# Tuning a nanobody against a carrier domain

A single tyrosine stands out on the helical face of this target, a carrier domain-containing protein, amid isoleucines and a scattering of polar and charged side chains. The binder is a nanobody, numbered sequentially along its chain, as is the target. Everything said here about structure or binding comes from computed predictions, with nothing measured.

Target sequence: MTSKSARFEEILTIIQNIIADMTGNEIEDVDPQYNLEDDLGITEIDFKRILKTINSYFNIELNHKEISEEIETVTELTILVQDESELG

Starting nanobody: QVQLQESGGGLVQAGGSLRLSCAASGTTISGSWNGWYRQAPGKEREFVATIFINGNIVYADSVKGRFTISRDNAKNTVYLQMNSLKPEDTAVYYCAVFEVSEDVRLYWGQGTQVTVSS

This is the structural model for those sequences.
Amino acid sequence: MTSKSARFEEILTIIQNIIADMTGNEIEDVDPQYNLEDDLGITEIDFKRILKTINSYFNIELNHKEISEEIETVTELTILVQDESELG
Amino acid sequence: QVQLQESGGGLVQAGGSLRLSCAASGTTISGSWNGWYRQAPGKEREFVATIFINGNIVYADSVKGRFTISRDNAKNTVYLQMNSLKPEDTAVYYCAVFEVSEDVRLYWGQGTQVTVSS
């Protein structure tokens, strides 16, 4: 039985690795509080690719149009993924 | 054309061990993410373990300390060593390869049955 905190950490670690591998950032540089665009240099095209990967990895359906202006940080993305994966 | 062939499944008593293999062709596993997922009857497919390109490994909480994912790049093969097996580990186990390129592509094997009897 996984607590919400433990599940959050699991998802965060996966998200950090996805971002690092897809953007060429080092894993230790993908800080949870970092802004995806401003700190990590993730473009809109990169973000679409990352979301597609997340959807496939977690078997969920995040919509780029609905979240692109509301999700700014690695942590915010992680929370959204957790909520989507737990609500389905 | 990417093909993933799992092997090593079977029937095993609780507390036992199995080693799953996934031989890949048509893609190079060292340039991709390699994972194992499983699906029990009537349930959604669930994450078990992933090796990322950077070499980091993530396990589902339910298998940590009991399962070990690894790969042999020279043989283009991914492994899952499963120890201390429990009846709740009973499922079809799927090898997955995520090609990370211009377009992310996900490939699945056909699955291998693992049945753990009490």

That tyrosine is the target's Tyr57, which initially meets the nanobody's Phe47, Thr50 and Phe98. CDR2 lies along the target's Ile14, Asn17 and Asp21, Trp33 of CDR1 covers Ile18 and its neighbours, and CDR3 reaches Arg49 and Thr53. Each step mutates the running best and is compared with it.

## Step 1: position 98

Phe98Leu, in CDR3, is predicted to bind worse. The phenylalanine rests against the target's Ser56 and Tyr57, whereas leucine settles on Thr53, and the nanobody's Trp33 loses Met22. New CDR3 contacts with the target's Arg49 and Lys52 apparently do not make up for leaving the tyrosine.

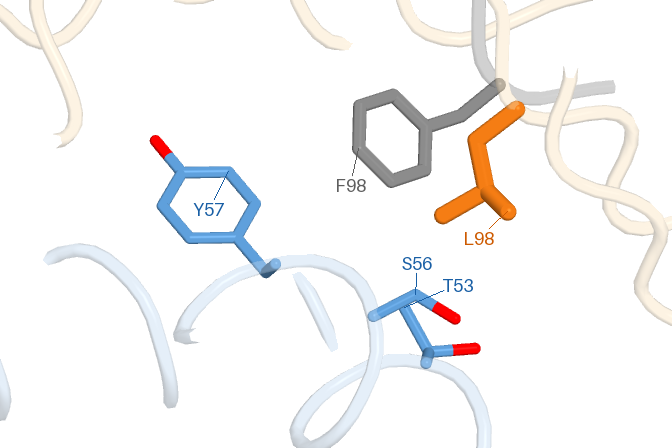
Phe98Leu near Thr53, Ser56 and Tyr57, with the old side chain gray, the new one orange and target residues blue. Here and below, any dashes link polar atoms that lie close in one sampled model; the text goes by what most predictions agree on, which may be fewer bonds.

## Step 2: position 52

With Phe52Trp in CDR2, computed binding goes down sharply. Phe52 lies on the target's Ile14 and Asn17, but the mutant has no reliable docked arrangement. The larger indole may not fit against this helix.

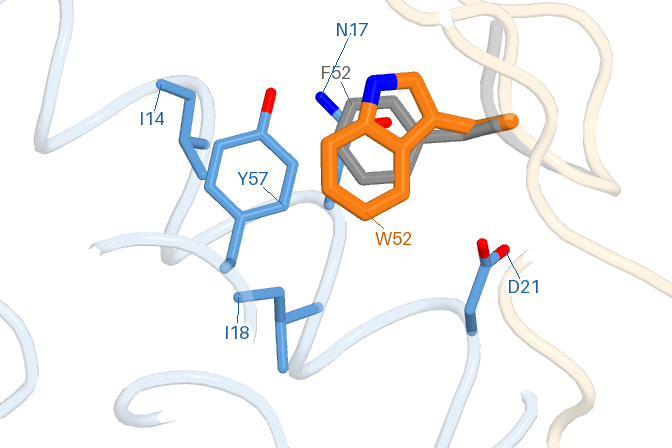
Phe52Trp beside the target's Ile14, Asn17, Ile18, Asp21 and Tyr57.

## Step 3: positions 52 and 98

Phe52Trp together with Phe98Gln is predicted to bind far worse. Both original rings lean on the target, at Ile14 and Tyr57 respectively, and without them the complex is uncertain. Trp52 already does this alone, so we learn little about glutamine.

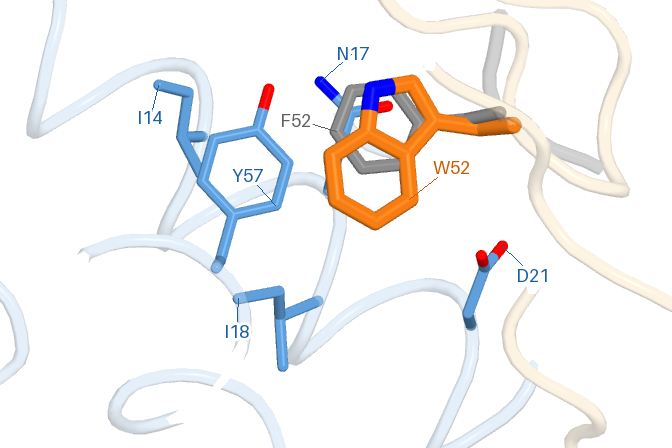
Phe52Trp with the target's Ile14, Asn17, Ile18, Asp21 and Tyr57.

## Step 4: position 58

Val58Phe sends computed binding steeply down. This CDR2 valine sits against the target's Ile14, and with phenylalanine no dependable pose emerges. The spot probably suits a compact hydrophobic group and lacks room for a ring.

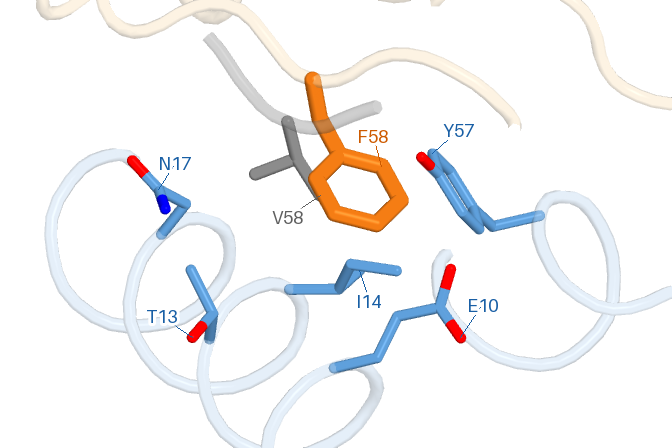
Val58Phe near the target's Glu10, Thr13, Ile14, Asn17 and Tyr57.

## Step 5: position 53

Ile53Ala leaves predicted binding about the same. The CDR2 isoleucine hydrogen-bonds to the target's Asp21 through its backbone, while alanine only grazes that residue. The nanobody's Asn54 also loses hydrogen bonds and Phe52 leaves Ile14, so the contacts do not explain the tolerance.

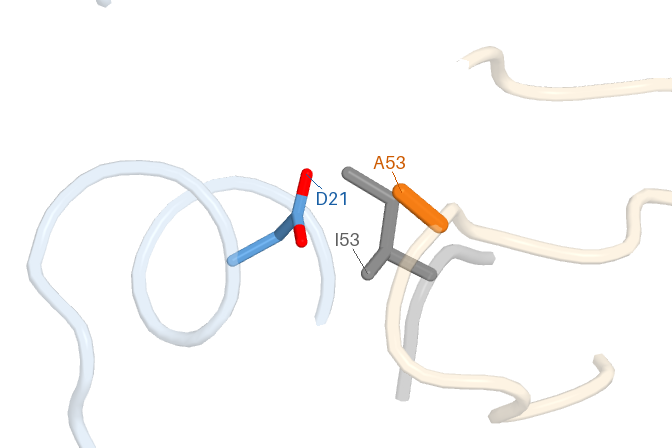
Ile53Ala next to the target's Asp21.

## Step 6: positions 100, 102 and 104

The CDR3 trio Val100Leu, Glu102Asp and Val104Ile is predicted to bind better and becomes the running best. Ile104 keeps valine's contact with the target's Thr53, and the nanobody's Asp61 gains one with Ala6. Yet Leu100 and Asp102 hold no steady contact, and Glu102's backbone bond to the target's Arg49 is gone. No single mutation can take the credit, and the contacts offer no clear cause.

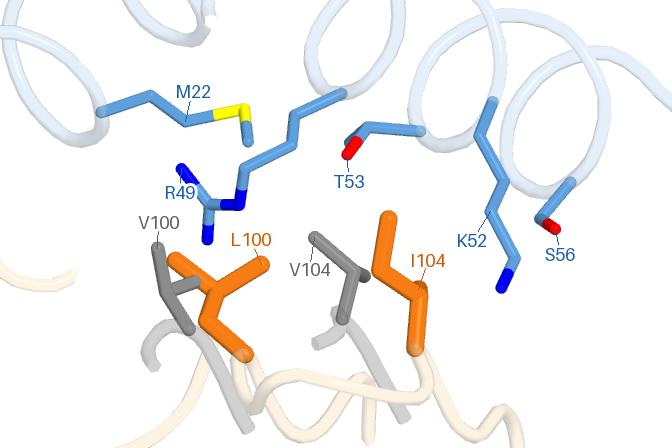
Val104Ile and Val100Leu near the target's Met22, Arg49, Lys52, Thr53 and Ser56.

## Step 7: positions 54, 58 and 59

Computed binding drops a long way with Asn54Glu, Val58His and Tyr59Trp, all in CDR2. Asn54 had hydrogen-bonded to the target's Asn17 and Asp21, Val58 had covered Thr13 and Ile14, and Tyr59 had brushed Glu10. The mutant cannot be placed with confidence. Glutamate might repel Asp21 and histidine might crowd Ile14, but neither is tested alone.

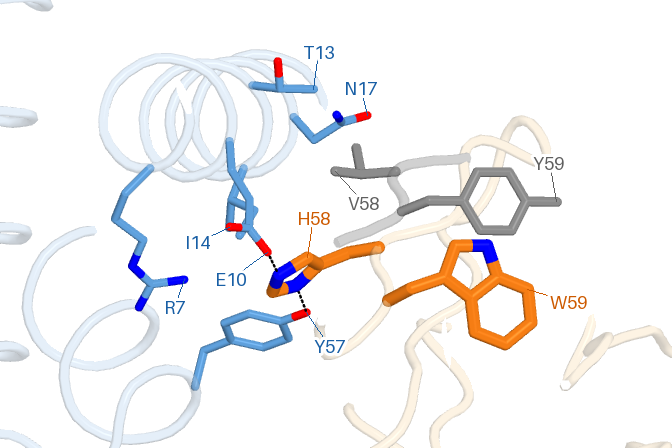
Val58His and Tyr59Trp near the target's Arg7, Glu10, Thr13, Ile14, Asn17 and Tyr57.

## Step 8: positions 33, 53 and 100

Trp33Ile, Ile53Arg and Leu100Ile make little difference to predicted binding, and the running best stays. Tryptophan spans the target's Ile18, Asp21, Thr53 and Tyr57, while Ile33 keeps only Asp21 and loses the hydrogen bond to it. Arg53 adds a salt bridge to that aspartate, and Ile100 skims Met22 and Arg49. Gains and losses may cancel.

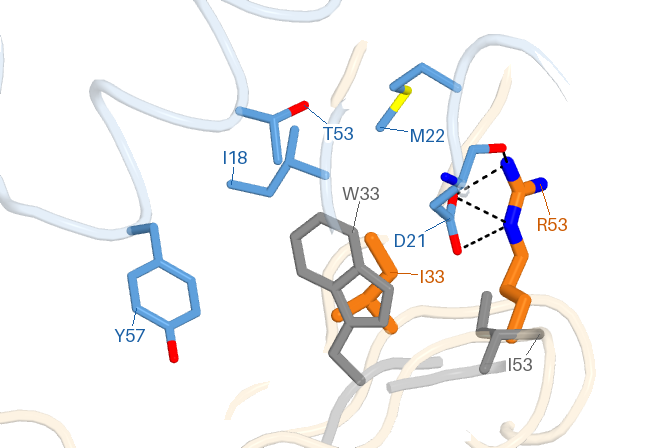
Trp33Ile and Ile53Arg with the target's Ile18, Asp21, Met22, Thr53 and Tyr57.

## Step 9: positions 98 and 101

Phe98Leu with Ser101Thr is predicted to bind worse. Leucine gives up the target's Tyr57 and hardly reaches Thr53 or Ser56. Thr101, like the serine before it, only brushes the target's Arg49, which points suspicion at position 98.

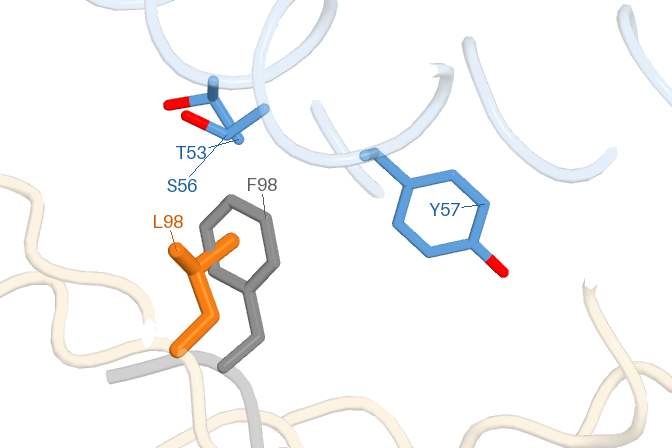
Phe98Leu beside the target's Thr53, Ser56 and Tyr57.

## Step 10: position 98

Phe98Leu alone also lowers computed binding. The contact changes match step 9: the target's Tyr57 is released, the nanobody's Val58 leaves Thr13, and its Asp61 ends up near the like-charged Glu10. The leucine is therefore enough to account for a loss in this background.

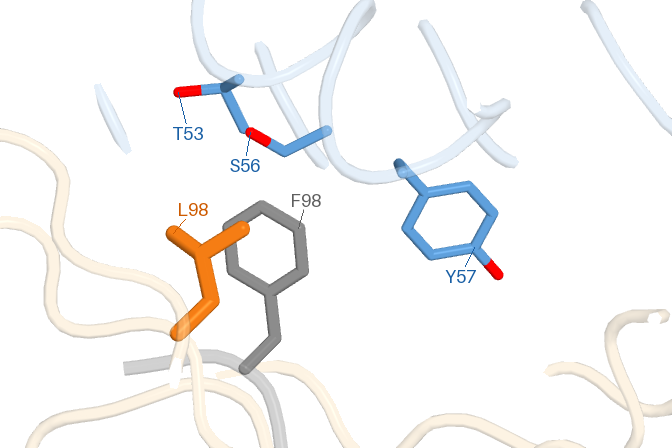
Phe98Leu and the target's Thr53, Ser56 and Tyr57.

## Step 11: positions 53, 100 and 104

For Ile53Phe, Leu100Thr and Ile104Asn, predicted binding is much worse, with no trustworthy pose. Ile53 had bonded to the target's Asp21, Ile104 had rested on Thr53, and Leu100 had no stable partner. A bulky ring at 53 or a polar group at 104 could be responsible.

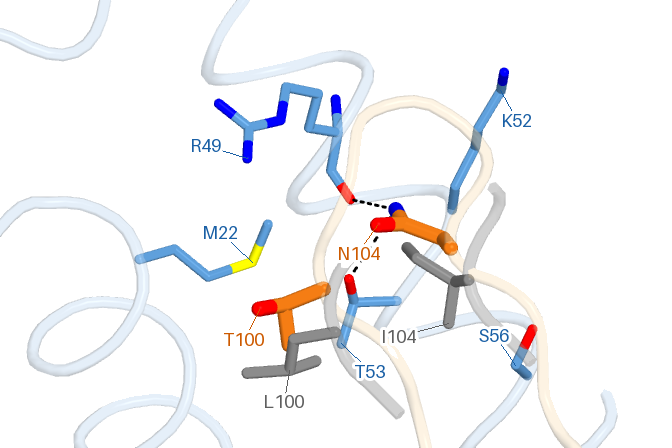
Ile104Asn and Leu100Thr near the target's Met22, Arg49, Lys52, Thr53 and Ser56.

## Step 12: positions 53 and 54

Ile53Tyr plus Asn54Trp brings a large fall in computed binding, and the docking becomes uncertain. The original pair hydrogen-bonds to the target's Asp21, with Asn54 also reaching Asn17. Asparagine's small amide can both donate and accept hydrogen bonds, a role that large aromatics probably cannot fill in this turn.

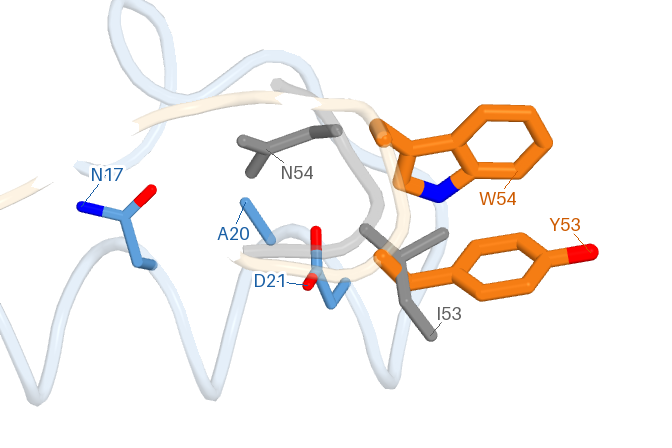
Asn54Trp and Ile53Tyr by the target's Asn17, Ala20 and Asp21.

## Step 13: positions 33, 50 and 53

The combination of Trp33Gln, Thr50Leu and Ile53Thr is predicted to bind worse. Gln33 hydrogen-bonds to the target's Asp21 and Tyr57 but lacks tryptophan's broad packing. Leu50 touches Ile14 and Tyr57 but cannot keep threonine's hydrogen bond to the tyrosine. The nanobody's new Thr53 adds a bond to Asp21 while Asn54 loses some of its own. Extra polar contacts do not guarantee a net gain.

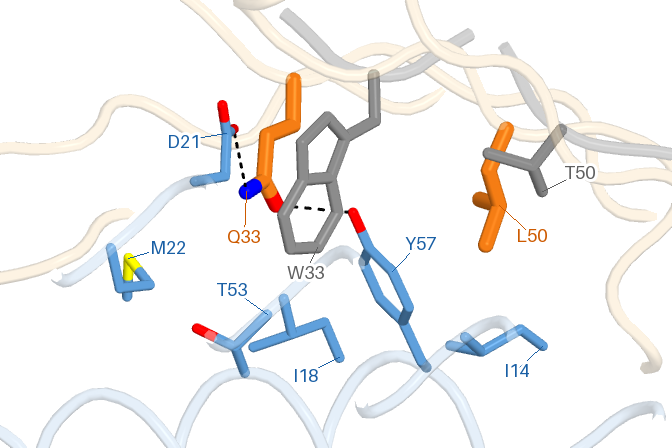
Trp33Gln and Thr50Leu among the target's Ile14, Ile18, Asp21, Met22, Thr53 and Tyr57.

## Step 14: positions 29 and 53

Computed binding holds roughly level with Ile29Val and Ile53Arg. Position 29, in CDR1, makes no lasting contact either way. Arg53 forms a salt bridge with the target's Asp21, but Asn54 loses its hydrogen bonds to Asn17 and Asp21, suggesting that one interaction simply replaces another.

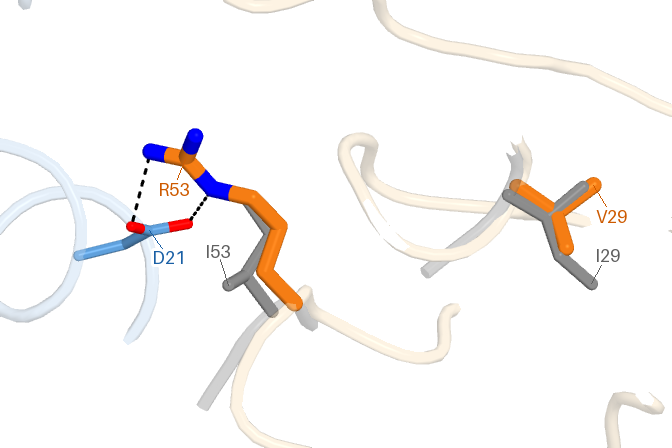
Ile53Arg and Ile29Val, shown with the target's Asp21.

## Step 15: position 106

Leu106Gln raises computed binding and is carried forward. This CDR3 leucine scarcely meets the target's Ser56, whereas glutamine hydrogen-bonds to both its side chain and its backbone. An amide seems a better match for this polar edge, even though the nanobody's Thr50 loses packing on Tyr57 and Asp61 loses a backbone bond to Glu10.

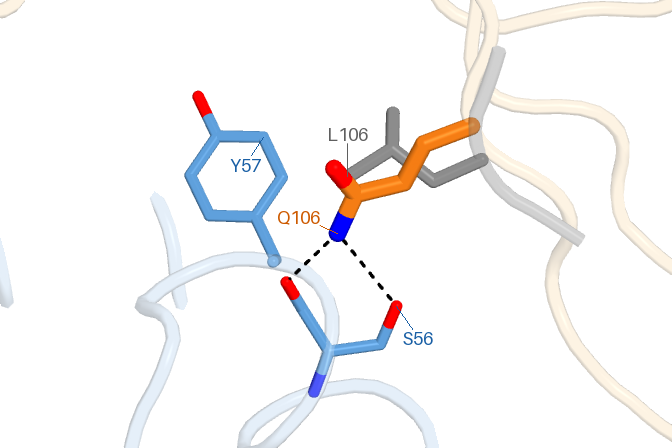
Leu106Gln beside the target's Ser56 and Tyr57.

## Step 16: positions 50, 100 and 103

Thr50Tyr, Leu100Val and Asp103Glu are together predicted to bind far worse, leaving no credible pose. Beforehand, Thr50 hydrogen-bonds to the target's Tyr57, Leu100 lightly touches Asp21 and Thr53, and Asp103 pairs with Lys52. Valine was present at the start and glutamate keeps the charge, so the bulky Tyr50 is the likeliest cause, though it is not isolated.

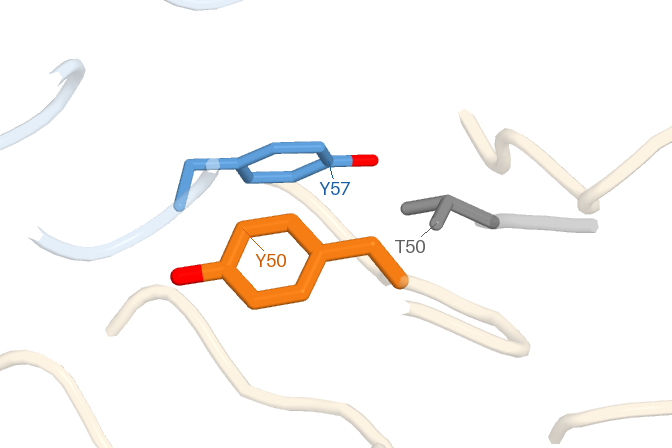
Thr50Tyr next to the target's Tyr57.

## Step 17: positions 33 and 98

Trp33Ile paired with Phe98Leu is predicted to bind better, making it the running best. Ile33 retains only faint contact with the target's Ile18, Asp21 and Thr53. Leu98 now packs against both Thr53 and Tyr57, where phenylalanine had only the tyrosine. The nanobody's Thr50 regains packing on Tyr57, and Phe52 and Ile53 close onto Asp21.

Leu98 lowered predicted binding in steps 1, 9 and 10, all with Trp33 present. Removing the large indole may let the surfaces settle together so that leucine reaches the tyrosine. Gln106 has also arrived since then, so this coupling remains an inference.

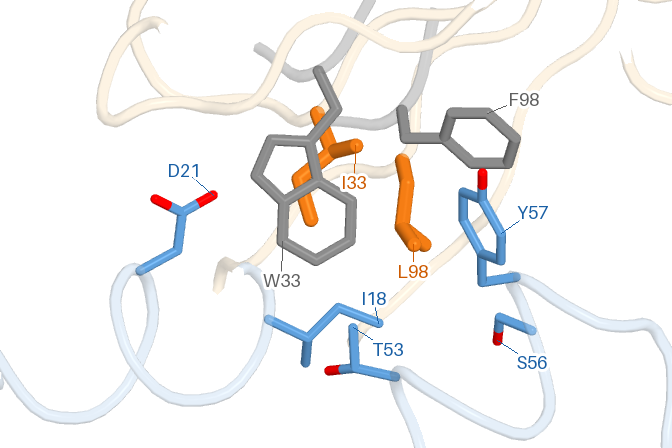
Trp33Ile and Phe98Leu with the target's Ile18, Asp21, Thr53, Ser56 and Tyr57.

## Step 18: position 33

Ile33Lys makes computed binding plunge. Isoleucine sits loosely by the target's Ile18, Asp21 and Thr53, and lysine yields no convincing complex. Despite the nearby aspartate, a charge here may be too enclosed to stay well solvated.

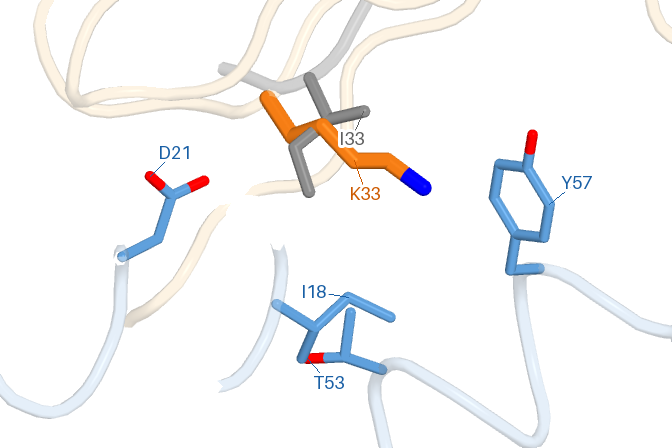
Ile33Lys near the target's Ile18, Asp21, Thr53 and Tyr57.

## What the predictions favor

The best design comes from step 17 and is predicted to bind far better than the start, with a confidently modelled interface. It carries Trp33Ile, Phe98Leu, Val100Leu, Glu102Asp, Val104Ile and Leu106Gln.

Final nanobody: QVQLQESGGGLVQAGGSLRLSCAASGTTISGSINGWYRQAPGKEREFVATIFINGNIVYADSVKGRFTISRDNAKNTVYLQMNSLKPEDTAVYYCAVLELSDDIRQYWGQGTQVTVSS

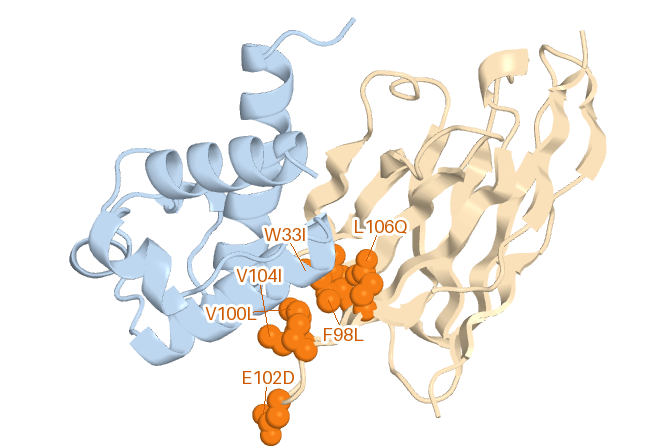
The final complex, with the target pale blue, the nanobody pale orange and side chains that differ from the start as orange spheres.

Along the target's Thr13 to Asp21 stretch, the predictions favor the original CDR2: Phe52 and a compact Val58 over Ile14, the amides of Asn54 and Asn56 at Asn17, and Asn54 with the backbone of Ile53 at Asp21. Position 53 tolerates alanine or arginine without gain.

The target's Tyr57 suits a small hydrogen-bonding Thr50 and a hydrophobe at 98, with leucine favored only in the design that also has Ile33 and Gln106. In CDR3, aliphatic Leu100 and Ile104 cover the target's Thr53, backbone groups bond to Arg49, and Asp103 answers Lys52. Glutamine is favored at 106, although its bonds to Ser56 are not among the final design's main contacts.

Avoid Trp52, Phe58 and Lys33, each of which sharply lowers predicted binding by itself. Aromatics at 50, 53 and 54 and glutamate at 54 are also suspect, though seen only in combinations. Overall, the models favor modestly sized side chains that fit together closely against these helices.